Shaping an antibody against a bacterial DUF1902 protein

The target, a bacterial DUF1902 domain-containing protein, possibly one domain of it: MLSKDIRVEAFWDEEAQVWVASSDDVPGLITEADTMEHLMKKLKILIPELLQANGLLDEPGAVDIPIHLLGQWQEVIKTKSRNG

The starting binder, an antibody Fv: VH: EVQLVESGPALVKPTQTLTLTCSFSGFSLSTSFVQVSWIRQPPGKALEWLALITISKVTDYITYSSSLKTRLTISKDTSKSQVVLTMTNMDPVDTATYYCARTLEGTGWRNVDFGLWGRGTLVTVSS VL: QPVLTQPPSASGTPGQRVTISCSGSSSSIGKSSFSWYQQVPGTAPKLLIYGNDKRPSGVPDRFSGSKSATSASLAISGLQSEDEADYYCAASRKRGRIRAVFGGGTKLTVL

Structure prediction before any mutation:
């Protein structure tokens, strides 16, 4: 039942020091990891399982699932004055 | 009718572990998405969010208050329609009414809008 | 750890409009979705406003919410004696780890 690429957004949480991923295209997807590499590893497992559990992946045989993962980082860079 | 009921001990001694259970009636934890939090309120003081569990058919997502995370564990028992909170090393400052609350249905994965509350259970920590 | 500041008290007379503020850093306010709760003493809180300005079913339209760059606000128009209660704002982050923070609460007195 996939008619389009799966879009996943990941935002860096500076306080928690993790990437947090969610998607409007994958009902129930919310997960986090300390690196994008670890996050992608989780997403490769969770996305097919959640799509199948929600009746959105119901084809015989293996189906490739194209995804777009968008990572975003927001932070303030502070500058310091230099005094002698 | 949909209801949440907290249960657990009314009195706990300092250093003991508190275990609270939130029991659900009128709905099942086997739905595709349910989000439950624990919130406490010391007598005469403000509400304080403690922990959250987001339950799906595949996996759960759990977060804790950063100041209390080393003392808290939240879990589920789907077969009993229950969510359980454990809080270690209780101290008299932890005396509070403890509430469980369910996030308002249909508002998305990131919303923490507590639409349904239990009645609360008072836990007193005293020697 | 964001801090949400509410005035400790507010008052009004029946029929008046009262506004309760919820302020924090501009980054905390901008990154957050707000909800408001009414708590009659001795009872559990009740949701009044979610998503900054939406009312759940059963909440009268004299309760309204808004958000600016620096604060969230709850307004109560046509104040009634039964509105005497404690009011809490709460924020959840739009991005990052899912969590909630409550304000310190405002005791509303109807004179």
């Amino acid at each position: 039942m996939l008619s389009k690429d799966i879009r996943v957004e990941a935002f860096w949480d500076e306080e928690a020091q993790v990437w947090v991923a969610s998607s409007d295209d994958v009902p129930g997807l919310i997960t986090e990891a300390d690196t994008m590499e670890h996050l992608m590893k989780k997403l490769k497992i969770l996305i097919p399982e959640l799509l199948q559990a929600n009746g959105l992946l119901d084809e015989p045989g293996a189906v490739d699932i194209p995804i777009h993962l968008l990572g975003q980082w927001q932070e303030v860079i502070k500058t310091k004055s230099r005094n002698g | 009718e949909v209801q949440l009921v907290e249960s657990g001990p009314a009195l706990v001694k300092p250093t003991q572990t508190l275990t609270l259970t939130c029991s659900f009636s009128g709905f099942s934890l086997s739905t595709s998405f349910v989000q439950v939090s624990w919130i406490r309120q010391p007598p005469g003081k403000a509400l304080e969010w403690l922990a959250l569990i987001t339950i799906s058919k595949v996996t759960d997502y759990i977060t804790y208050s950063s100041s209390l995370k080393t003392r808290l564990t939240i879990s589920k028992d789907t077969s009993k329609s229950q969510v359980v909170l454990t809080m270690t090393n209780m101290d008299p400052v932890d005396t509070a009414t403890y509430y469980c609350a369910r996030t308002l249905e249909g508002t998305g994965w990131r919303n923490v809008d507590f639409g349904l509350w239990g009645r609360g259970t008072l836990v007193t920590v005293s020697s | 750890q964001p801090v949400l500041t509410q005035p400790p008290s507010a008052s009004g007379t029946p029929g008046q409009r009262v506004t309760i503020s919820c302020s924090g850093s501009s980054s905390s306010i901008g990154k957050s979705s707000f909800s408001w709760y009414q708590q009659v003493p001795g009872t559990a809180p009740k949701l009044l406003i979610y998503g900054n300005d939406k009312r759940p079913s059963g909440v009268p339209d004299r309760f309204s919410g808004s958000k600016s760059a620096t604060s969230a606000s709850l307004a109560i128009s046509g104040l009634q004696s039964e509105d005497e209660a404690d009011y809490y704002c709460a924020a959840s982050r739009k991005r990052g780890r899912i969590r909630a923070v409550f304000g310190g609460g405002t005791k509303l007195t109807v004179l």

The site spans strands bearing Phe11, Asp13, Val20, Ser22, Ile30 and Glu32, a loop from Ser23 to Leu29, and a helical face from Leu46 to Asn54. Residues marked heavy-chain or light-chain are the binder's, numbered sequentially along each chain; all others are the target's.

Every structure and outcome here comes from computation, not from experiment. Each round mutates the best design so far, the incumbent, and is compared with it.

What happens if heavy-chain lysine 57 to glutamate is paired with light-chain glycine 96 to methionine? The lysine rests on Ala53, and the glycine grazes Phe11, Asp13 and Val20.

Prediction: The pair comes out far behind, and the starting design stays. The binder has no reliable placement, so contacts cannot explain why.

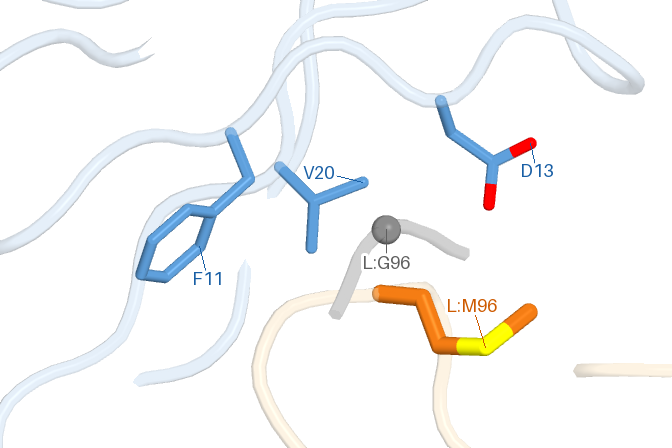
Light-chain glycine 96 to methionine near Phe11, Asp13 and Val20, with the old side chain gray, the new one orange and target residues blue. The close-ups each come from a single predicted structure, whose polar contacts are dashed; the text counts only contacts that most of the models share.

How about heavy-chain threonine 54 to phenylalanine with heavy-chain arginine 110 to lysine? Both old residues brush Ile30, and the arginine also skims Val20.

Prediction: This design is superior by the score and becomes the incumbent. The new ring lies on Gly28 and Ile30, the lysine hydrogen-bonds to Ser22, and heavy-chain Phe33 gains Pro27 and Gly28. Glycine leaves backbone exposed for a ring to cover, which may help, though either mutation could be responsible.

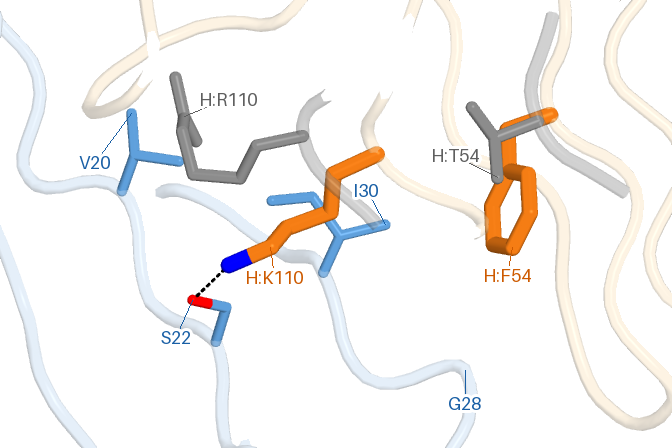
Heavy-chain threonine 54 to phenylalanine and arginine 110 to lysine, with Val20, Ser22, Gly28 and Ile30.

What follows from heavy-chain threonine 59 to leucine and light-chain arginine 95 to asparagine? The old residues lean on Leu46 and Phe11, respectively.

Prediction: The result is about level, and the incumbent stays. Each replacement keeps the same partner, suggesting that neither contact demands one particular side chain.

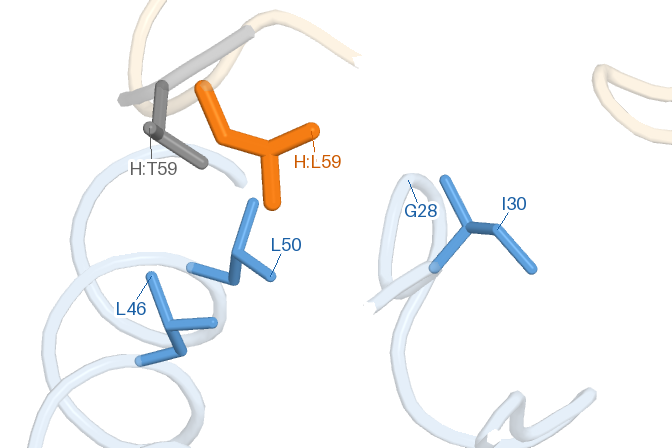
Heavy-chain threonine 59 to leucine, with Gly28, Ile30, Leu46 and Leu50.

Where do heavy-chain tyrosine 61 to lysine and light-chain arginine 97 to asparagine lead? The tyrosine covers Ile30, Thr31 and Glu32 and hydrogen-bonds to Glu32. The arginine touches Ala16, forms a salt bridge with Glu32 and makes a backbone hydrogen bond with Asp13.

Prediction: They come out behind. The lysine forms a salt bridge with Glu32 but misses Thr31, while the asparagine bonds to Asp13 and touches Val20 but gives up Glu32. The new charge pair apparently cannot repay these losses.

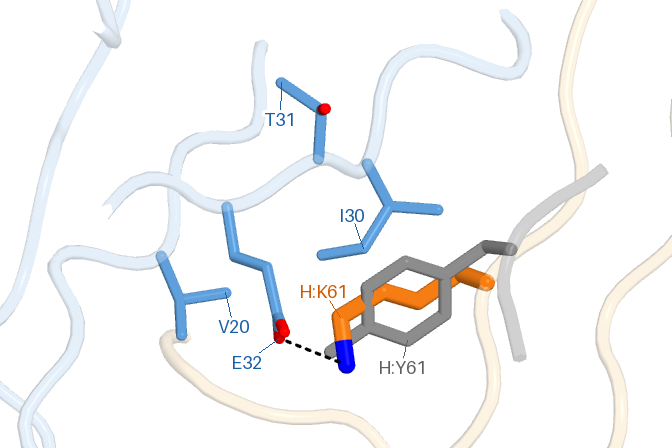
Heavy-chain tyrosine 61 to lysine, with Val20, Ile30, Thr31 and Glu32.

What of heavy-chain valine 58 to asparagine and heavy-chain tryptophan 109 to histidine? The valine sits against Glu49 and Leu50, the tryptophan against Gly28 and Ile30.

Prediction: Binding is predicted to be greatly impaired, so neither is kept. The asparagine only skims Leu50 and Ala53, and the histidine retains just Ile30. Both give up packing without adding hydrogen bonds, a plausible cause.

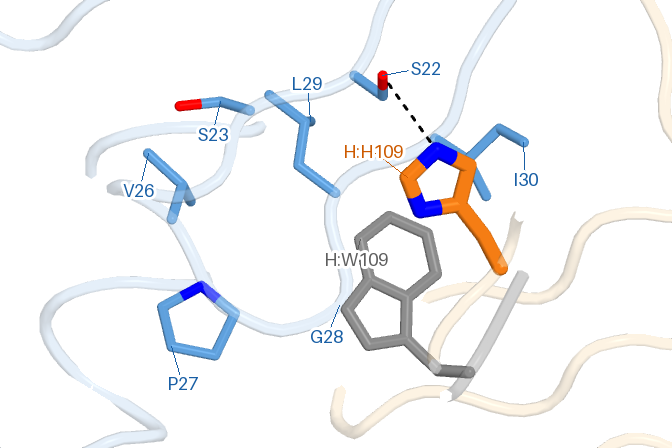
Heavy-chain tryptophan 109 to histidine beside Ser22, Ser23 and Val26 through Ile30.

How does the design take heavy-chain phenylalanine 54 to tyrosine and heavy-chain lysine 110 to aspartate? The ring covers Gly28 and Ile30, and the lysine bonds to Ser22.

Prediction: It is inferior by the score. Tyrosine keeps both contacts, but aspartate finds no stable partner, and heavy-chain Trp109 trades Gly28 for Ser22. A short acid may be ill suited to the neighbourhood of Asp24, although the added hydroxyl could also matter.

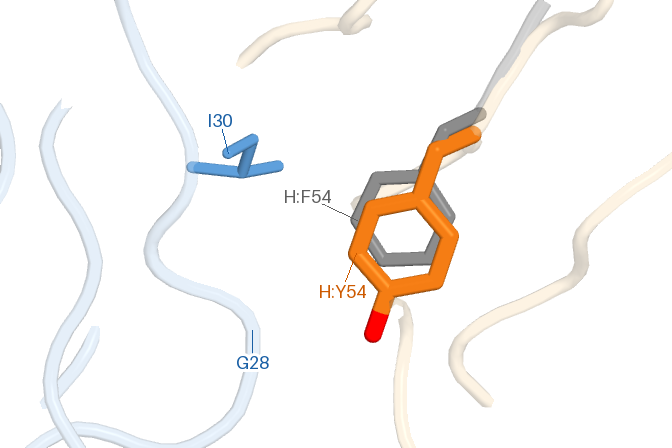
Heavy-chain phenylalanine 54 to tyrosine, with Gly28 and Ile30.

What comes of heavy-chain tyrosine 61 to threonine with light-chain arginine 99 to alanine? The tyrosine spans Ile30 to Glu32, and the arginine forms a salt bridge with Glu15.

Prediction: This pair falls far behind. Threonine offers only a hydrogen bond to the Ile30 backbone, and alanine makes no lasting contact. Losing both ring coverage and a charge pair probably adds up.

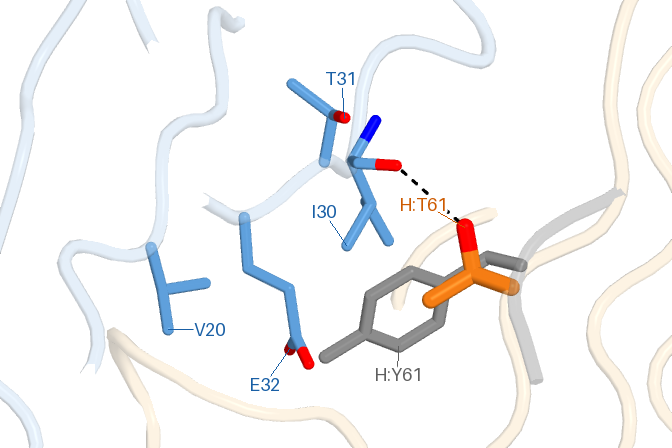
Heavy-chain tyrosine 61 to threonine, with Val20, Ile30, Thr31 and Glu32.

And light-chain glycine 96 to valine with light-chain arginine 97 to tyrosine? The glycine lightly meets Phe11, Asp13 and Val20, while the arginine engages Asp13, Ala16 and Glu32.

Prediction: By the score, the design is far inferior. Valine packs against Phe11, Val20 and Ser22, but tyrosine merely brushes Ile30. The new nonpolar contact seems a poor exchange for the arginine's hold on this acidic patch.

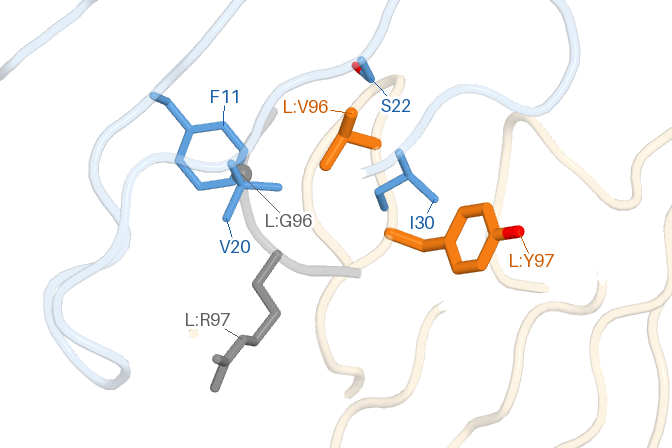
Light-chain glycine 96 to valine and arginine 97 to tyrosine, with Phe11, Val20, Ser22 and Ile30, the old binder overlaid on the new pose.

What do heavy-chain serine 56 to alanine and light-chain arginine 95 to glutamate bring? The serine grazes Gly28 and Leu50, and the arginine rests on Phe11.

Prediction: The design roughly ties with the incumbent, which stays. Alanine settles on Gly28, nearby helix contacts reshuffle, and glutamate still meets Phe11. That contact appears indifferent to charge.

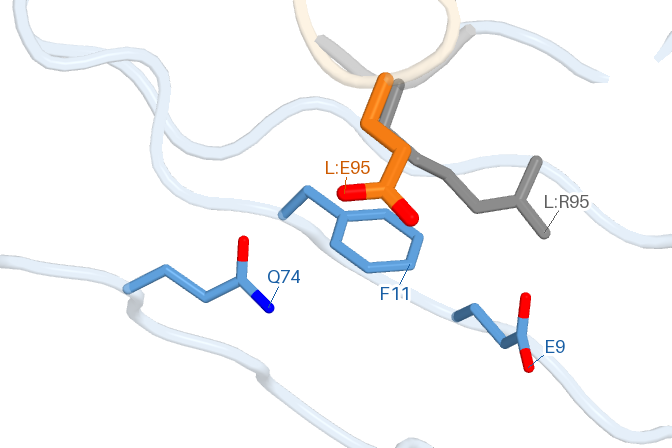
Light-chain arginine 95 to glutamate, with Glu9, Phe11 and Gln74.

How do heavy-chain phenylalanine 33 to leucine and heavy-chain valine 58 to phenylalanine fare? The old ring lies on Pro27 and Gly28, the valine on Glu49 and Leu50.

Prediction: They are expected to impair binding. Leucine keeps only Gly28, and the new ring meets Ala53 instead of the valine's partners. Heavy-chain Phe54, Lys57 and Thr59 lose packing too, so the added bulk may be displacing their loop.

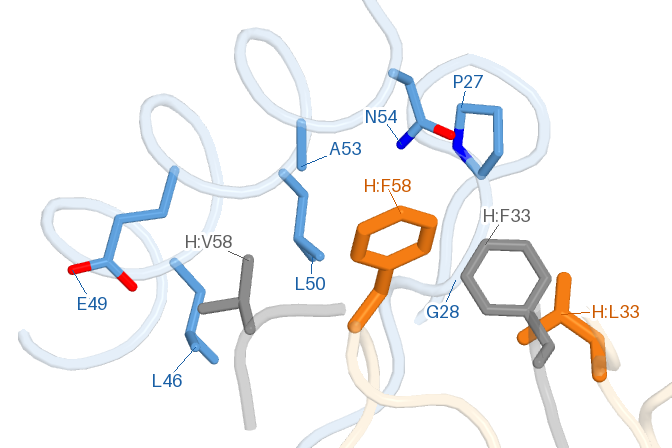
Heavy-chain phenylalanine 33 to leucine and valine 58 to phenylalanine, with Pro27, Gly28, Leu46, Glu49, Leu50, Ala53 and Asn54.

What about heavy-chain serine 56 to asparagine and light-chain glycine 96 to aspartate? The serine is loosely beside Gly28 and Leu50, the glycine beside Phe11, Asp13 and Val20.

Prediction: Little changes by the score, and neither is adopted. Asparagine bonds to the Gly28 backbone and touches Leu50. Aspartate sits near the like-charged Asp13, which loses its bond to light-chain Arg97. Gain and cost may cancel.

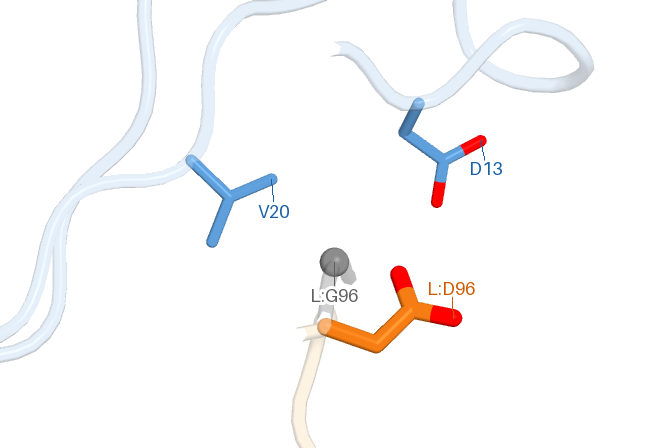
Light-chain glycine 96 to aspartate, with Asp13 and Val20.

What if heavy-chain valine 58 to alanine accompanies heavy-chain tyrosine 61 to phenylalanine? The valine contacts Glu49 and Leu50, and the tyrosine covers Ile30 to Glu32, bonding to the latter.

Prediction: The variant comes out behind. Both replacements keep their packing partners, but phenylalanine has no hydroxyl for Glu32. That missing bond is a likely cost, as may be alanine's smaller surface.

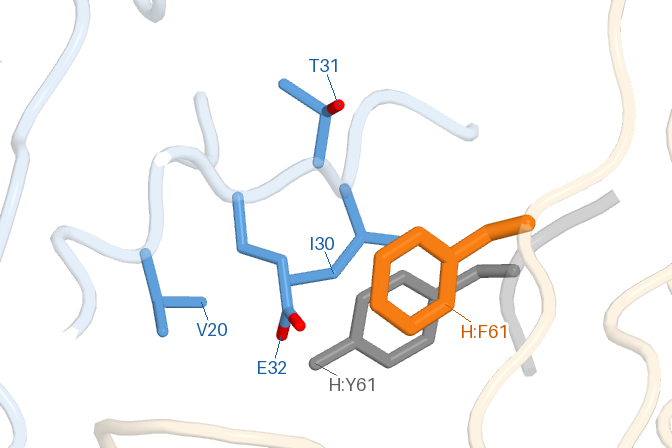
Heavy-chain tyrosine 61 to phenylalanine, with Val20, Ile30, Thr31 and Glu32.

Suppose heavy-chain tyrosine 61 to phenylalanine comes instead with heavy-chain serine 56 to alanine? The tyrosine packs and bonds as before, and the serine skims Gly28 and Leu50.

Prediction: The combination is far inferior by the score. Alanine hardly reaches Gly28, and the ring again packs without bonding to Glu32. Because this alanine was tolerated in another pairing, suspicion falls on the lost hydroxyl, though the contacts do not explain the size of the drop.

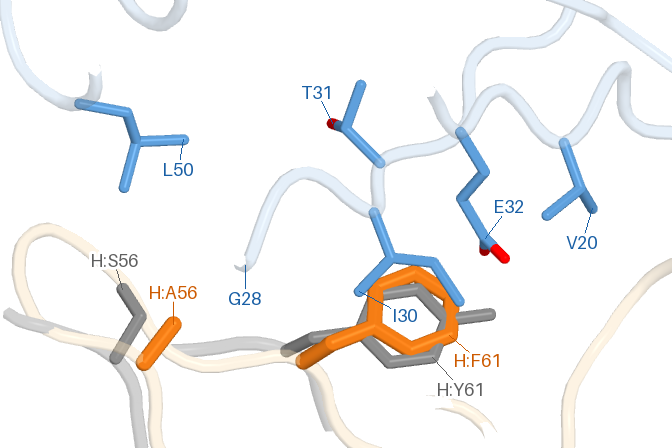
Heavy-chain serine 56 to alanine and tyrosine 61 to phenylalanine, with Val20, Gly28, Ile30, Thr31, Glu32 and Leu50.

What results from heavy-chain phenylalanine 33 to isoleucine and heavy-chain tyrosine 61 to arginine? The first ring covers Pro27 and Gly28, the second Ile30 through Glu32.

Prediction: Modelled binding is much impaired. Isoleucine keeps both partners, while arginine forms a salt bridge with Glu32 but leaves Thr31, and heavy-chain Thr59 loses Leu46. As with lysine, charge seems no substitute for tyrosine's shape.

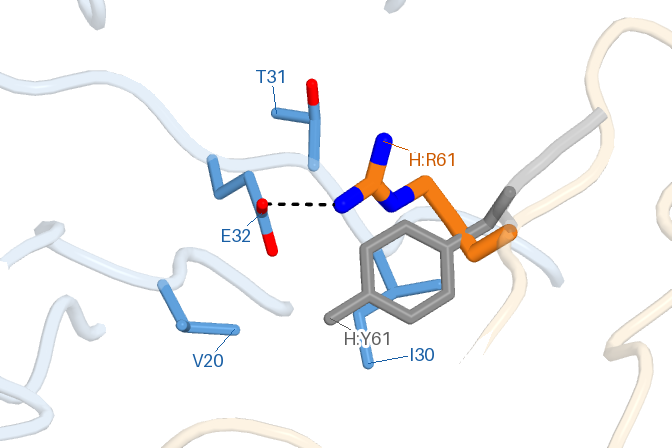
Heavy-chain tyrosine 61 to arginine, with Val20, Ile30, Thr31 and Glu32.

How would heavy-chain tyrosine 61 to serine do alongside light-chain glycine 96 to glutamate? The tyrosine holds Ile30 to Glu32, and the glycine grazes Phe11, Asp13 and Val20.

Prediction: The pair lands far behind. Serine scarcely meets Ile30, and glutamate brings negative charge close to Asp13. A hydroxyl probably needs the ring to carry it to Glu32, and repulsion may add to the loss.

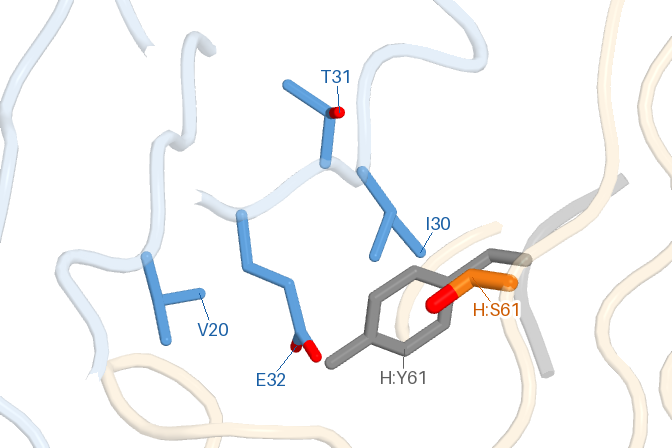
Heavy-chain tyrosine 61 to serine, with Val20, Ile30, Thr31 and Glu32.

What happens with heavy-chain tryptophan 109 to glutamine and light-chain arginine 95 to asparagine? The tryptophan lies on Gly28 and Ile30, the arginine on Phe11.

Prediction: These are predicted to improve binding, and both enter the incumbent. Glutamine hydrogen-bonds to the backbone of Ser23, Val26 and Gly28, bonds through its own backbone to Asp24, and touches Pro27. Its flexible amide, both donor and acceptor, suits an exposed loop backbone. The asparagine keeps Phe11 and appeared in a level round earlier, so glutamine is the likelier cause. Heavy-chain Lys110 loses its Ser22 bond, which thus looks dispensable.

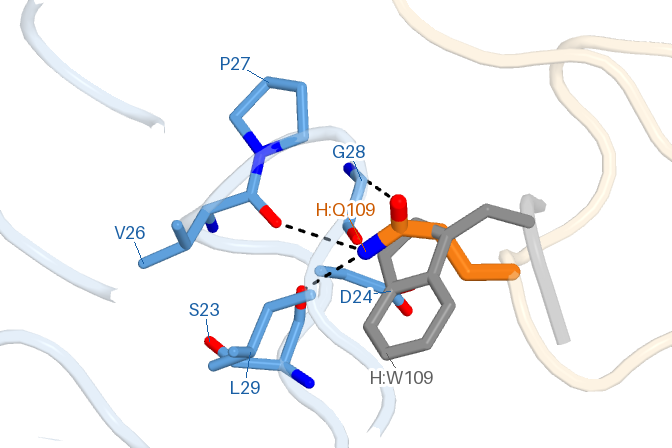
Heavy-chain tryptophan 109 to glutamine, with Ser23, Asp24 and Val26 through Leu29, the old binder overlaid on the new pose.

Where do heavy-chain phenylalanine 33 to asparagine and heavy-chain glutamine 109 to proline leave the design? The ring now rests on Gly28, and the glutamine bonds along the loop from Ser23 to Gly28.

Prediction: It comes out behind, and the incumbent stands. Asparagine only brushes Pro27, Gly28 and Asn54, while proline packs on Ile30. Proline cannot donate hydrogen bonds, so the vanished loop network is a likely reason.

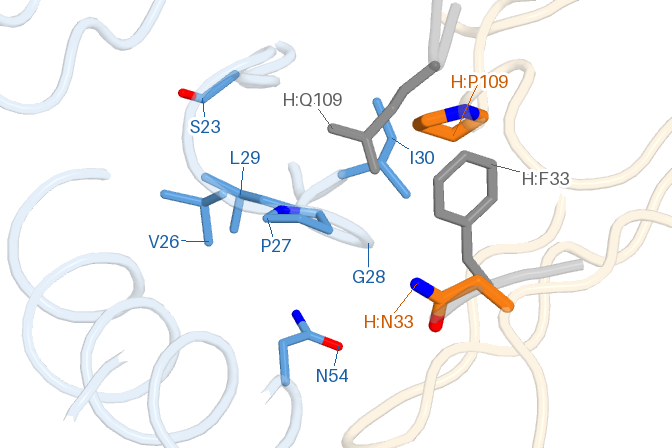
Heavy-chain phenylalanine 33 to asparagine and glutamine 109 to proline, with Ser23, Val26 through Ile30, and Asn54.

The best design overall carries heavy-chain Phe54, Gln109 and Lys110 and light-chain Asn95. It comes out far ahead of the start in the prediction, with a confidently modelled interface.

Its sequence: VH: EVQLVESGPALVKPTQTLTLTCSFSGFSLSTSFVQVSWIRQPPGKALEWLALIFISKVTDYITYSSSLKTRLTISKDTSKSQVVLTMTNMDPVDTATYYCARTLEGTGQKNVDFGLWGRGTLVTVSS VL: QPVLTQPPSASGTPGQRVTISCSGSSSSIGKSSFSWYQQVPGTAPKLLIYGNDKRPSGVPDRFSGSKSATSASLAISGLQSEDEADYYCAASRKNGRIRAVFGGGTKLTVL

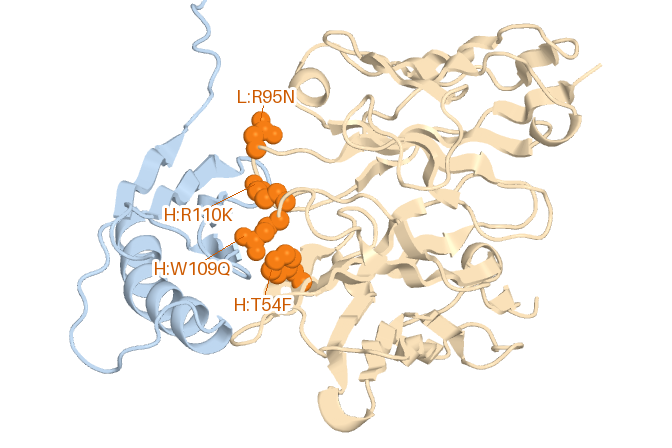
The whole final complex, with the target pale blue, the binder pale orange and side chains that differ from the start as orange spheres.

What does this target want from a binder? The predictions favor covering Gly28 and Ile30 with nonpolar side chains, supplied by heavy-chain Phe33 and Phe54 and light-chain Ile98. They favor heavy-chain Tyr61, with its ring across the strand and its hydroxyl at Glu32; every design replacing it fell behind, though always with another mutation present. The target's loop backbone appears best served by the amide of heavy-chain Gln109, the helix by compact heavy-chain Val58, and the acidic patch around Asp13 and Glu32 by light-chain Arg97 and Arg99.

Heavy-chain positions 56 and 59 and light-chain position 95 look tolerant. The predictions discourage stripping those light-chain arginines, putting an acid at heavy-chain position 110, or placing anything as large as valine, methionine or glutamate at light-chain position 96, although each such warning rests on paired mutations.